# Fitting a nanobody to a UPF0175 family protein

The target is a UPF0175 family protein from a Saprospiraceae bacterium, possibly one domain of it, and the binder is a nanobody. Every structure and every outcome below was computed, not measured, so each effect on binding is a prediction.

Target sequence: MVLIDDSLLEAASMSEQELKVELALMLYAQQRLSFGQARKLADMGYYEFEKLLFDRHIASHYDIEEFKEDIKTVEILRRDSNQ

Starting design: QVQLVESGGGSVQAGGSLRLSCAASGSISRIIIMGWYRQAPGKQRELVAAISAFGGAAYADFVKGRFTISRDNAKNTVYLQMNSLKPEDTAVYYCKAIQESPENPDVFYEYWGQGTQVTVSS

Here is the predicted structure of the unmutated complex.
Amino acid sequence: MVLIDDSLLEAASMSEQELKVELALMLYAQQRLSFGQARKLADMGYYEFEKLLFDRHIASHYDIEEFKEDIKTVEILRRDSNQ
Amino acid sequence: QVQLVESGGGSVQAGGSLRLSCAASGSISRIIIMGWYRQAPGKQRELVAAISAFGGAAYADFVKGRFTISRDNAKNTVYLQMNSLKPEDTAVYYCKAIQESPENPDVFYEYWGQGTQVTVSS
Repeated sequence: MVLIDDSLLEAASMSEQELKVELALMLYAQQRLSFGQARKLADMGYYEFEKLLFDRHIASHYDIEEFKEDIKTVEILRRDSNQ
Repeated sequence: QVQLVESGGGSVQAGGSLRLSCAASGSISRIIIMGWYRQAPGKQRELVAAISAFGGAAYADFVKGRFTISRDNAKNTVYLQMNSLKPEDTAVYYCKAIQESPENPDVFYEYWGQGTQVTVSS
């Protein structure tokens, strides 16, 4: 767990959520976190986080192994496409 | 509810090219990933290529630069351009889509198309 003093956030004019988003973007851009890890840090859904990367002109480094990890989390909730 | 329809399969000589299309329809908001899988007779279905909503692409190692995935968001269609085809590429190719639930962003839905046959002759 990492704790940051609220007075420092006030000095920076940032909310806790804004800080988490900026950290996620930085660590993703530096290739220190995967897409999934970074969006969890930002507390954002997949679509919203990818849109944010796109709007900030941050290059995606998404590869096949990251894709397979992301798919593992979604294969639990399968729906019939023929319905 | 999302429906996926593949097209563009067929027979081609080794070294040839084909372009597969997968059109998504229905309640298609928040589709985050679309991809192509293939299954040869007696083999397990395997990932070929995937593309995210904003254009991030990934490829299986066996593709080796021969295939390109792309997306036309205006048409809600994903394409697989297959060049330098080999007999080993003979398979049924399936489109898959992953949708994030608008009601609960921790919930994802998986959809499959019916498949399109690709046959590559020696």

The starting design was modeled with all three of its variable loops (CDRs) against the target. In CDR1, the binder's I32 and I33 lay against an aromatic patch formed by the target's Y46, Y47, Y62 and F67. In CDR2, the binder's F54 sat among the target's Y47, E50, K51 and F54, while S52 hydrogen-bonded to the target's E50. CDR3 ran from the target's G45 to its C-terminal strand, where the binder's E110 formed a salt bridge with the target's R78. Residues are numbered sequentially along each chain.

## 1. Positions 52, 57 and 98

The first design changed S to T at position 52 and A to P at position 57, both in CDR2, and I to V at position 98 in CDR3. Together the edits are computed to be neutral, so the starting design remained the running best.

T52 kept the hydrogen bond to the target's E50 and added contact with its Y62. P57 lost a slight touch on Y62, while V98 reached the target's F67, which I98 had not. Threonine keeps serine's hydroxyl, which probably explains why the bond to E50 survived. Away from the edits, the binder's Q114 lost its hydrogen bond to the target's N82.

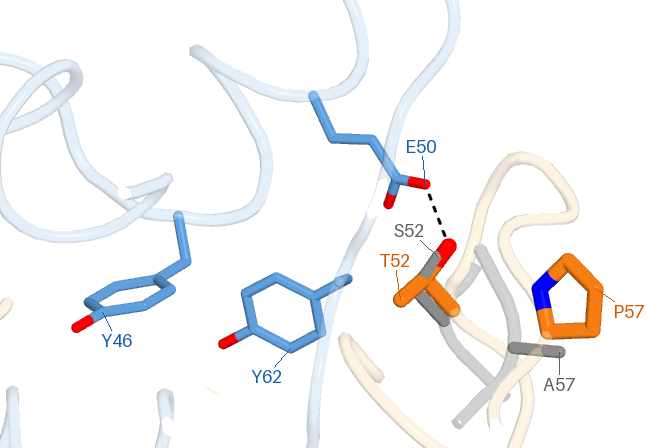
S52T and A57P beside the target's Y46, E50 and Y62, with old side chains in gray, new ones in orange and target residues in blue. Only one of the repeated predictions is pictured each time, with dashes for its possible hydrogen bonds; the text goes by what most predictions agree on, which may be fewer bonds.

## 2. Positions 30, 98 and 108

This design changed R to S at position 30 in CDR1, and I to L at position 98 and F to V at position 108 in CDR3. The combination is computed to be neutral, and the running best did not change.

F108 had lain against the target's Y46 and V74. V108 gave up Y46, kept V74 and added I76, and its backbone now hydrogen-bonded with the target's E75 and L77. S30 made no steady contact, and L98 only grazed I71. Valine is smaller than phenylalanine but still nonpolar, so it may suit V74 and I76 well enough to offset the loss of Y46.

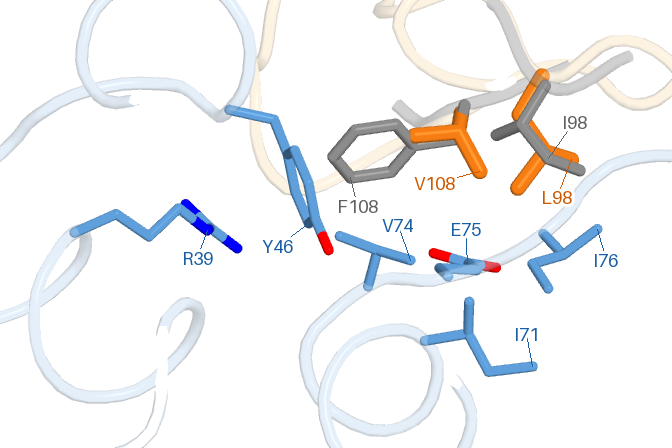
F108V and I98L, shown with the target's R39, Y46, I71, V74, E75 and I76.

## 3. Positions 54, 110 and 111

Here F became Q at position 54 in CDR2, while in CDR3 E became T at position 110 and Y became H at position 111. The set is computed to be strongly unfavorable, and the running best stood.

Before the edits, F54 touched the target's Y47, E50, K51 and F54, E110 paired with R78, and Y111 lay on R79 and S81. The edited model did not settle into a reliable pose, so its new contacts cannot be read. One plausible reason is that glutamine lacks the aromatic ring that F54 offered, but T110 also removed a charge facing R78, and the three effects cannot be separated.

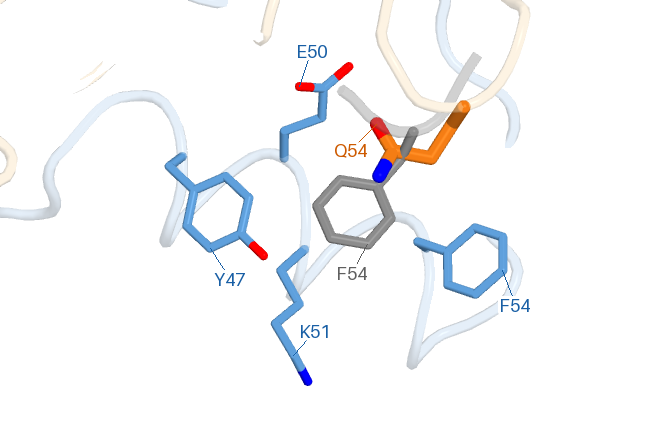
F54Q near the target's Y47, E50, K51 and F54.

## 4. Positions 52, 98 and 100

This design changed S to K at position 52 in CDR2, and I to F at position 98 and E to Q at position 100 in CDR3. It is computed to be favorable and became the running best, so all three edits were carried forward.

K52 exchanged serine's hydrogen bond to the target's E50 for one to Y46, and it lay against Y46, E50 and Y62. F98, where isoleucine had made no steady contact, reached the target's F67, I71 and I76. Q100 kept its contact with G45 and its hydrogen bond to the backbone of Y46, then added bonds to the backbone of Y47 and to E48. Replacing the negative glutamate with neutral glutamine probably eased the approach to the target's negative E48. Nearby, the binder's R30 also formed a salt bridge with E48. Which edit mattered most is unknown.

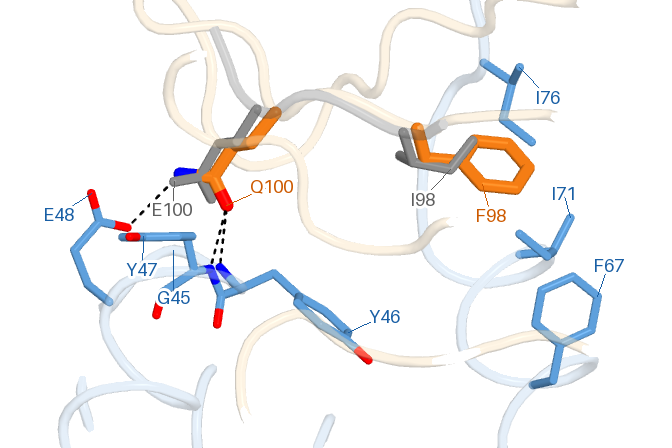
E100Q and I98F among the target's G45, Y46, Y47, E48, F67, I71 and I76.

## 5. Positions 56 and 110

This design changed G to M at position 56 in CDR2 and E to V at position 110 in CDR3. The pair is computed to be neutral, leaving the running best in place.

G56 had only brushed the target's Y62, whereas M56 lay against both S60 and Y62. In the running best, E110 no longer paired with R78; it touched I76, and its backbone hydrogen-bonded with L77 and R79. V110 lost those bonds and rested on R78 instead. The new contacts may have roughly paid for the lost ones.

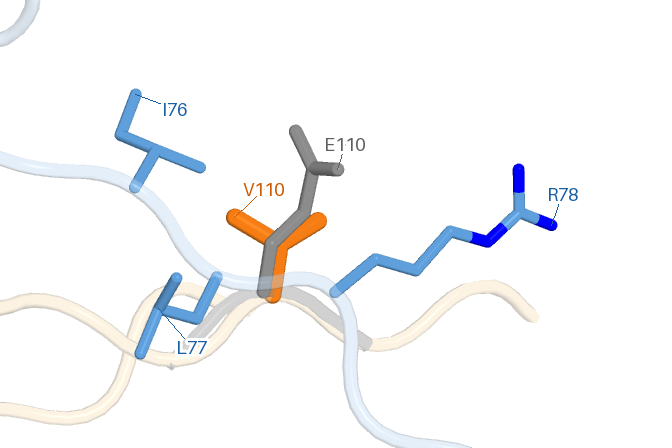
E110V beside the target's I76, L77 and R78.

## 6. Positions 30, 32 and 58

In CDR1, R became V at position 30 and I became S at position 32; in CDR2, A became R at position 58. These edits are computed to be strongly unfavorable together, and the running best was kept.

R30 had touched the target's Y47 and paired with E48, I32 had covered Y46 and Y47, and A58 had sat on Y62 and D63. No dependable pose emerged after the edits, so the new contacts are unknown. Small, polar S32 would be expected to cover the two tyrosines less well than isoleucine, though the other edits may share the blame.

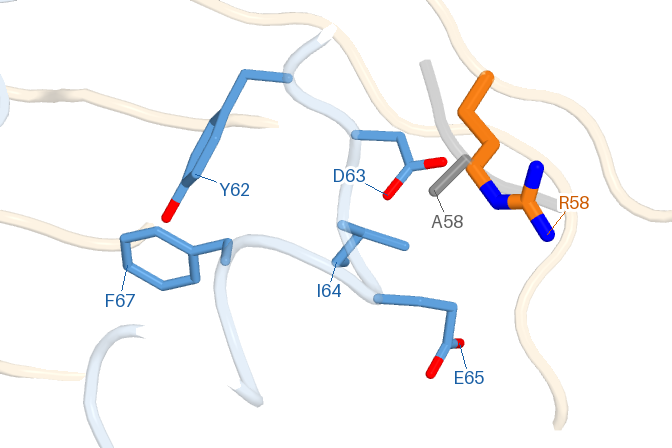
A58R near the target's Y62, D63, I64, E65 and F67.

## 7. Positions 54, 55 and 108

This design changed F to R at position 54 and G to K at position 55 in CDR2, and F to Y at position 108 in CDR3. The outcome is computed to be strongly unfavorable, so the running best held.

R54 hydrogen-bonded to the target's Y47, kept its backbone bond to E50 and still touched E50, K51 and F54. K55 only skimmed E50 and S60. Y108 kept Y46 and V74 and added L77 and R78, but its backbone bonds moved from E75 and L77 to R79. The binder's K52 lost its packing against Y46, and its D106 lost a salt bridge with the target's R39. A likely cost is that R54 placed a positive charge beside the target's positive K51.

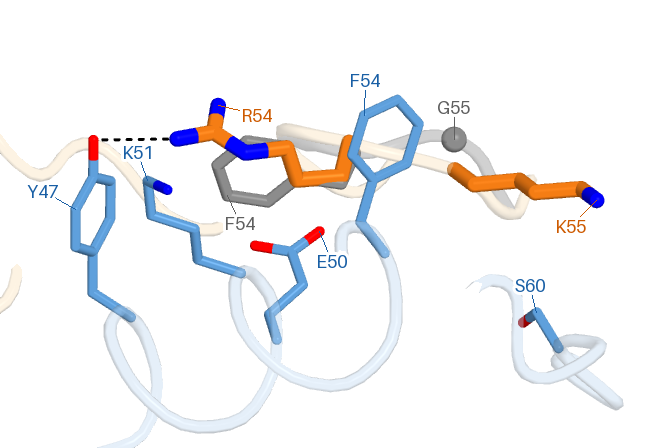
F54R and G55K, with the target's Y47, E50, K51, F54 and S60.

## 8. Positions 33 and 57

This design changed I to F at position 33 in CDR1 and A to L at position 57 in CDR2. It is computed to be unfavorable, and the running best remained.

F33 kept isoleucine's contact with the target's F67 and added Y62. L57 still only grazed Y62, and the binder's A58 lost its contact with D63. These contacts do not explain the result; the larger side chains may simply have fitted poorly.

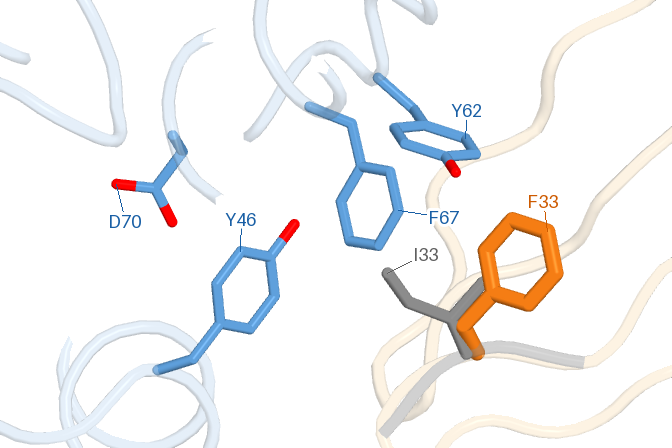
I33F near the target's Y46, Y62, F67 and D70.

## 9. Positions 33, 54 and 107

Three nonpolar residues were exchanged for others: I to L at position 33 in CDR1, F to I at position 54 in CDR2 and V to I at position 107 in CDR3. As a set they are computed to be strongly unfavorable, and the running best was retained.

L33 gained contact with the target's Y46 and Y62 while keeping F67, and I107 stayed on L77. I54 kept its backbone bond to E50 but lost Y47 and K51. The binder's K52 also lost its hydrogen bond and its packing at Y46. Isoleucine has no aromatic ring to offer the target's Y47, which may be part of the cost.

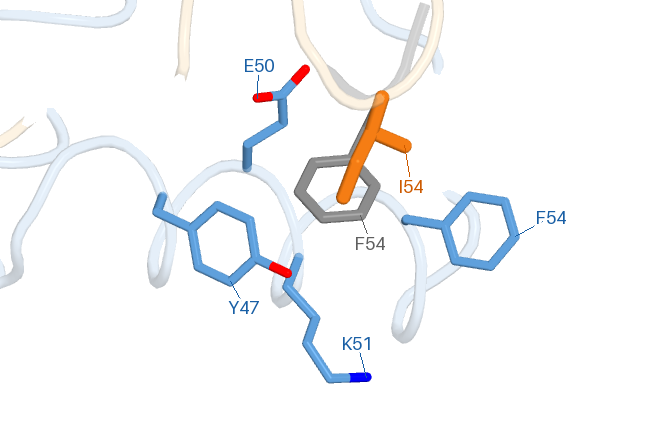
F54I among the target's Y47, E50, K51 and F54.

## 10. Positions 54 and 109

This design changed F to L at position 54 in CDR2 and Y to H at position 109 in CDR3. The two edits are computed to be unfavorable, and the running best was unchanged.

L54 kept the backbone bond to the target's E50 and the contacts with E50, K51 and F54, but lost Y47. H109 stayed on L77 and R79 and gained a hydrogen bond to R79. The binder's K52 lost its hydrogen bond to Y46. Again, a nonpolar side chain without a ring seems a weaker partner for Y47.

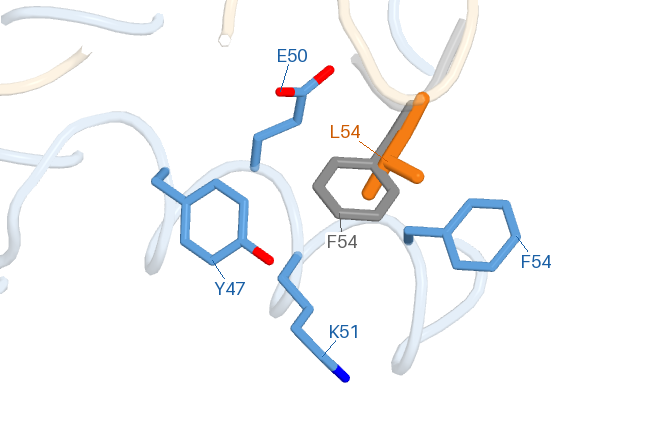
F54L beside the target's Y47, E50, K51 and F54.

## 11. Positions 30, 57 and 98

Here R became I at position 30 in CDR1, A became T at position 57 in CDR2 and F became V at position 98 in CDR3. The result is computed to be neutral, and the running best stayed.

I30 kept contact with the target's Y47 but could not keep the salt bridge with E48. T57 made only light contact with Y62 and D63. V98 left F67, I71 and I76 and rested on V74. Position 98 may tolerate a smaller side chain because valine is still nonpolar.

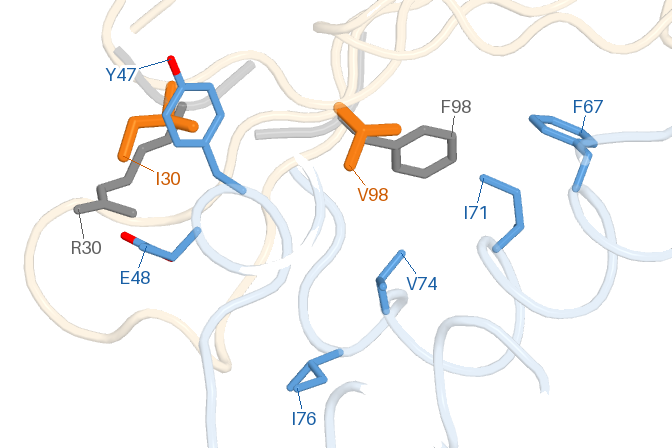
F98V and R30I, with the target's Y47, E48, F67, I71, V74 and I76.

## 12. Positions 33 and 107

This design placed D at two nonpolar positions, replacing I at position 33 in CDR1 and V at position 107 in CDR3. It is computed to be unfavorable, so the running best carried on.

D33 hydrogen-bonded to the target's Y46 and touched Y46 and F67, but it also lay close to E50. D107 still touched L77. The binder's K52 formed a salt bridge with E50, while F54 lost its backbone bond to that residue. Repulsion between D33 and the target's E50, both negative, is a reasonable suspect.

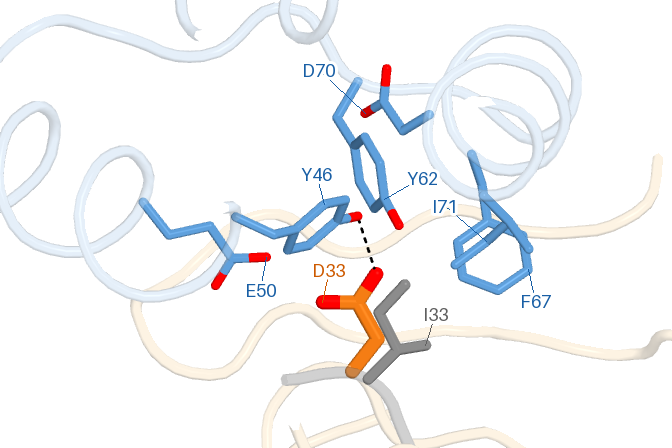
I33D near the target's Y46, E50, Y62, F67, D70 and I71.

## 13. Positions 52 and 59

Both edits fell in CDR2: K to V at position 52 and Y to L at position 59. Together they are computed to be strongly unfavorable, and the running best survived.

K52 had hydrogen-bonded to the target's Y46 and touched Y46, E50 and Y62, while Y59 had only grazed I64. The edited model gave no trustworthy pose to read. Valine can neither hydrogen-bond through its side chain nor offer a positive charge near E50, which may explain part of the loss.

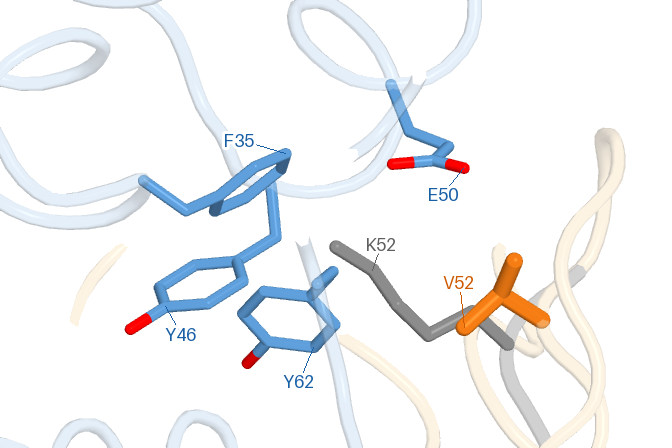
K52V with the target's F35, Y46, E50 and Y62.

## 14. Positions 54 and 111

This design changed F to I at position 54 in CDR2 and Y to F at position 111 in CDR3. The pair is computed to be unfavorable, and the running best was not replaced.

I54 kept its backbone bond to the target's E50 and its contacts with E50, K51 and F54, but once more lost Y47. F111 stayed on R79, as tyrosine had. The binder's R30 also left Y47, and K52 lost its hydrogen bond to Y46. The missing aromatic ring at position 54 is again the likeliest reason.

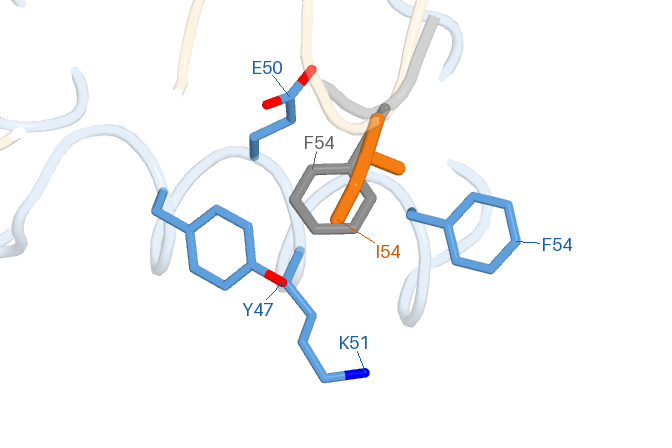
F54I, shown with the target's Y47, E50, K51 and F54.

## 15. Positions 52 and 106

This design changed K to T at position 52 in CDR2 and D to E at position 106 in CDR3. It is computed to be unfavorable, and the running best kept its place.

T52 hydrogen-bonded to the target's E50 and touched Y62, but gave up Y46. E106 preserved both the salt bridge with R39 and the backbone bonds with E75. Since position 106 looked unchanged, the loss may lie mainly with threonine, which is shorter than lysine and uncharged.

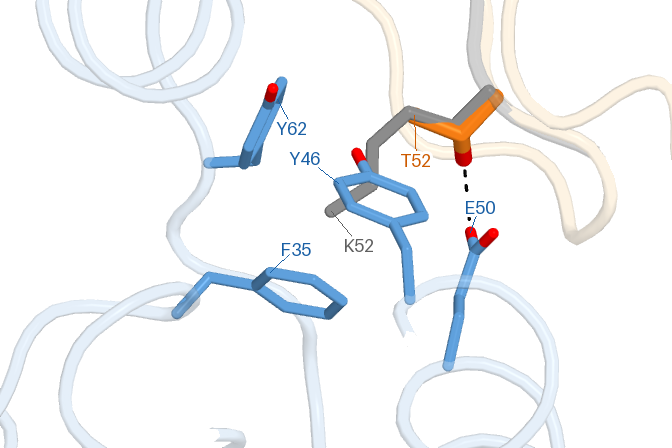
K52T near the target's F35, Y46, E50 and Y62.

## 16. Positions 56 and 110

This design placed A at two positions, replacing G at position 56 in CDR2 and E at position 110 in CDR3. It is computed to be favorable and became the new running best, with both edits kept.

A56 settled against the target's Y62, which glycine had barely reached. A110 moved from I76 to R78 and lost its backbone bonds with L77 and R79. M56 and V110 had made similar contacts with a neutral outcome, so the contacts alone do not explain the gain; alanine's smaller size may matter.

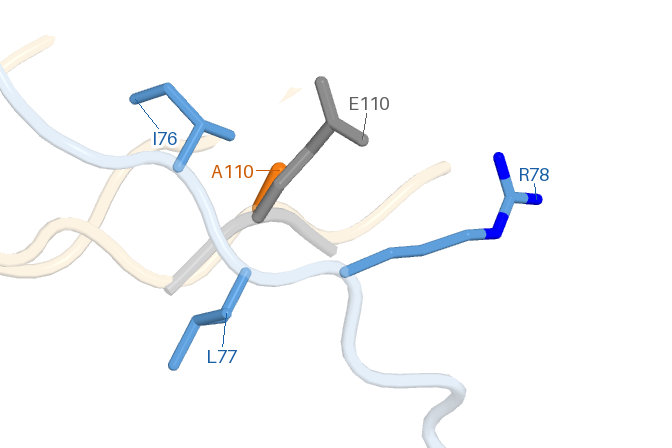
E110A beside the target's I76, L77 and R78.

## The overall best

The best design was the last one, which carries K52, A56, F98, Q100 and A110. Against the starting design it is computed to be strongly favorable, with moderate confidence in its modeled interface.

Final design: QVQLVESGGGSVQAGGSLRLSCAASGSISRIIIMGWYRQAPGKQRELVAAIKAFGAAAYADFVKGRFTISRDNAKNTVYLQMNSLKPEDTAVYYCKAFQQSPENPDVFYAYWGQGTQVTVSS

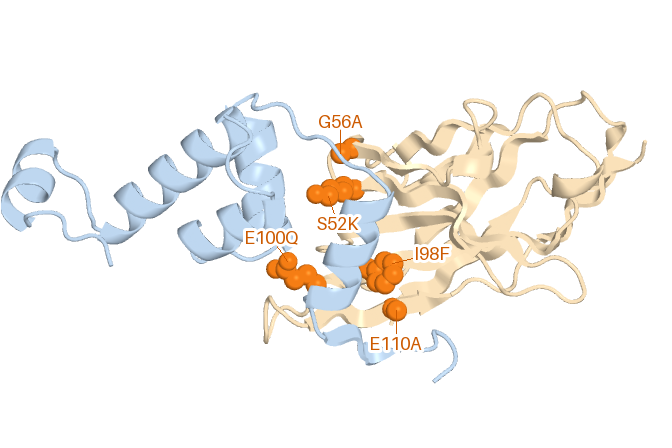
The whole final complex, with the target in pale blue, the binder in pale orange and the side chains that differ from the start as orange spheres.

## What this target wants from a binder

The predictions favor an aromatic residue at position 54, set among the target's Y47, E50, K51 and F54. Q, R, L and I there all appeared in unfavorable designs, though always alongside other edits. They also favor lysine at position 52, where it can reach the target's Y46, E50 and Y62; T and V both came with losses.

At position 33, isoleucine against the target's F67 is the safest choice, since F, L and D all accompanied unfavorable outcomes. Position 32 probably needs a nonpolar side chain over Y46 and Y47, but it was tested only once, in a group. Glutamine at position 100 suits the stretch from G45 to E48, again on the evidence of one grouped change.

Other positions look more forgiving. Position 98 accepts nonpolar side chains of several sizes, and position 108 accepted valine as well as phenylalanine. R30 can pair with the target's E48, yet losing that salt bridge was tolerated in one design. Small alanines at positions 56 and 110 are favored as a pair, but their separate shares are unknown.

What the predictions advise against is a positive charge at position 54 near K51, a negative charge at position 33 near E50, and trading away the aromatic ring at position 54 for a merely nonpolar side chain.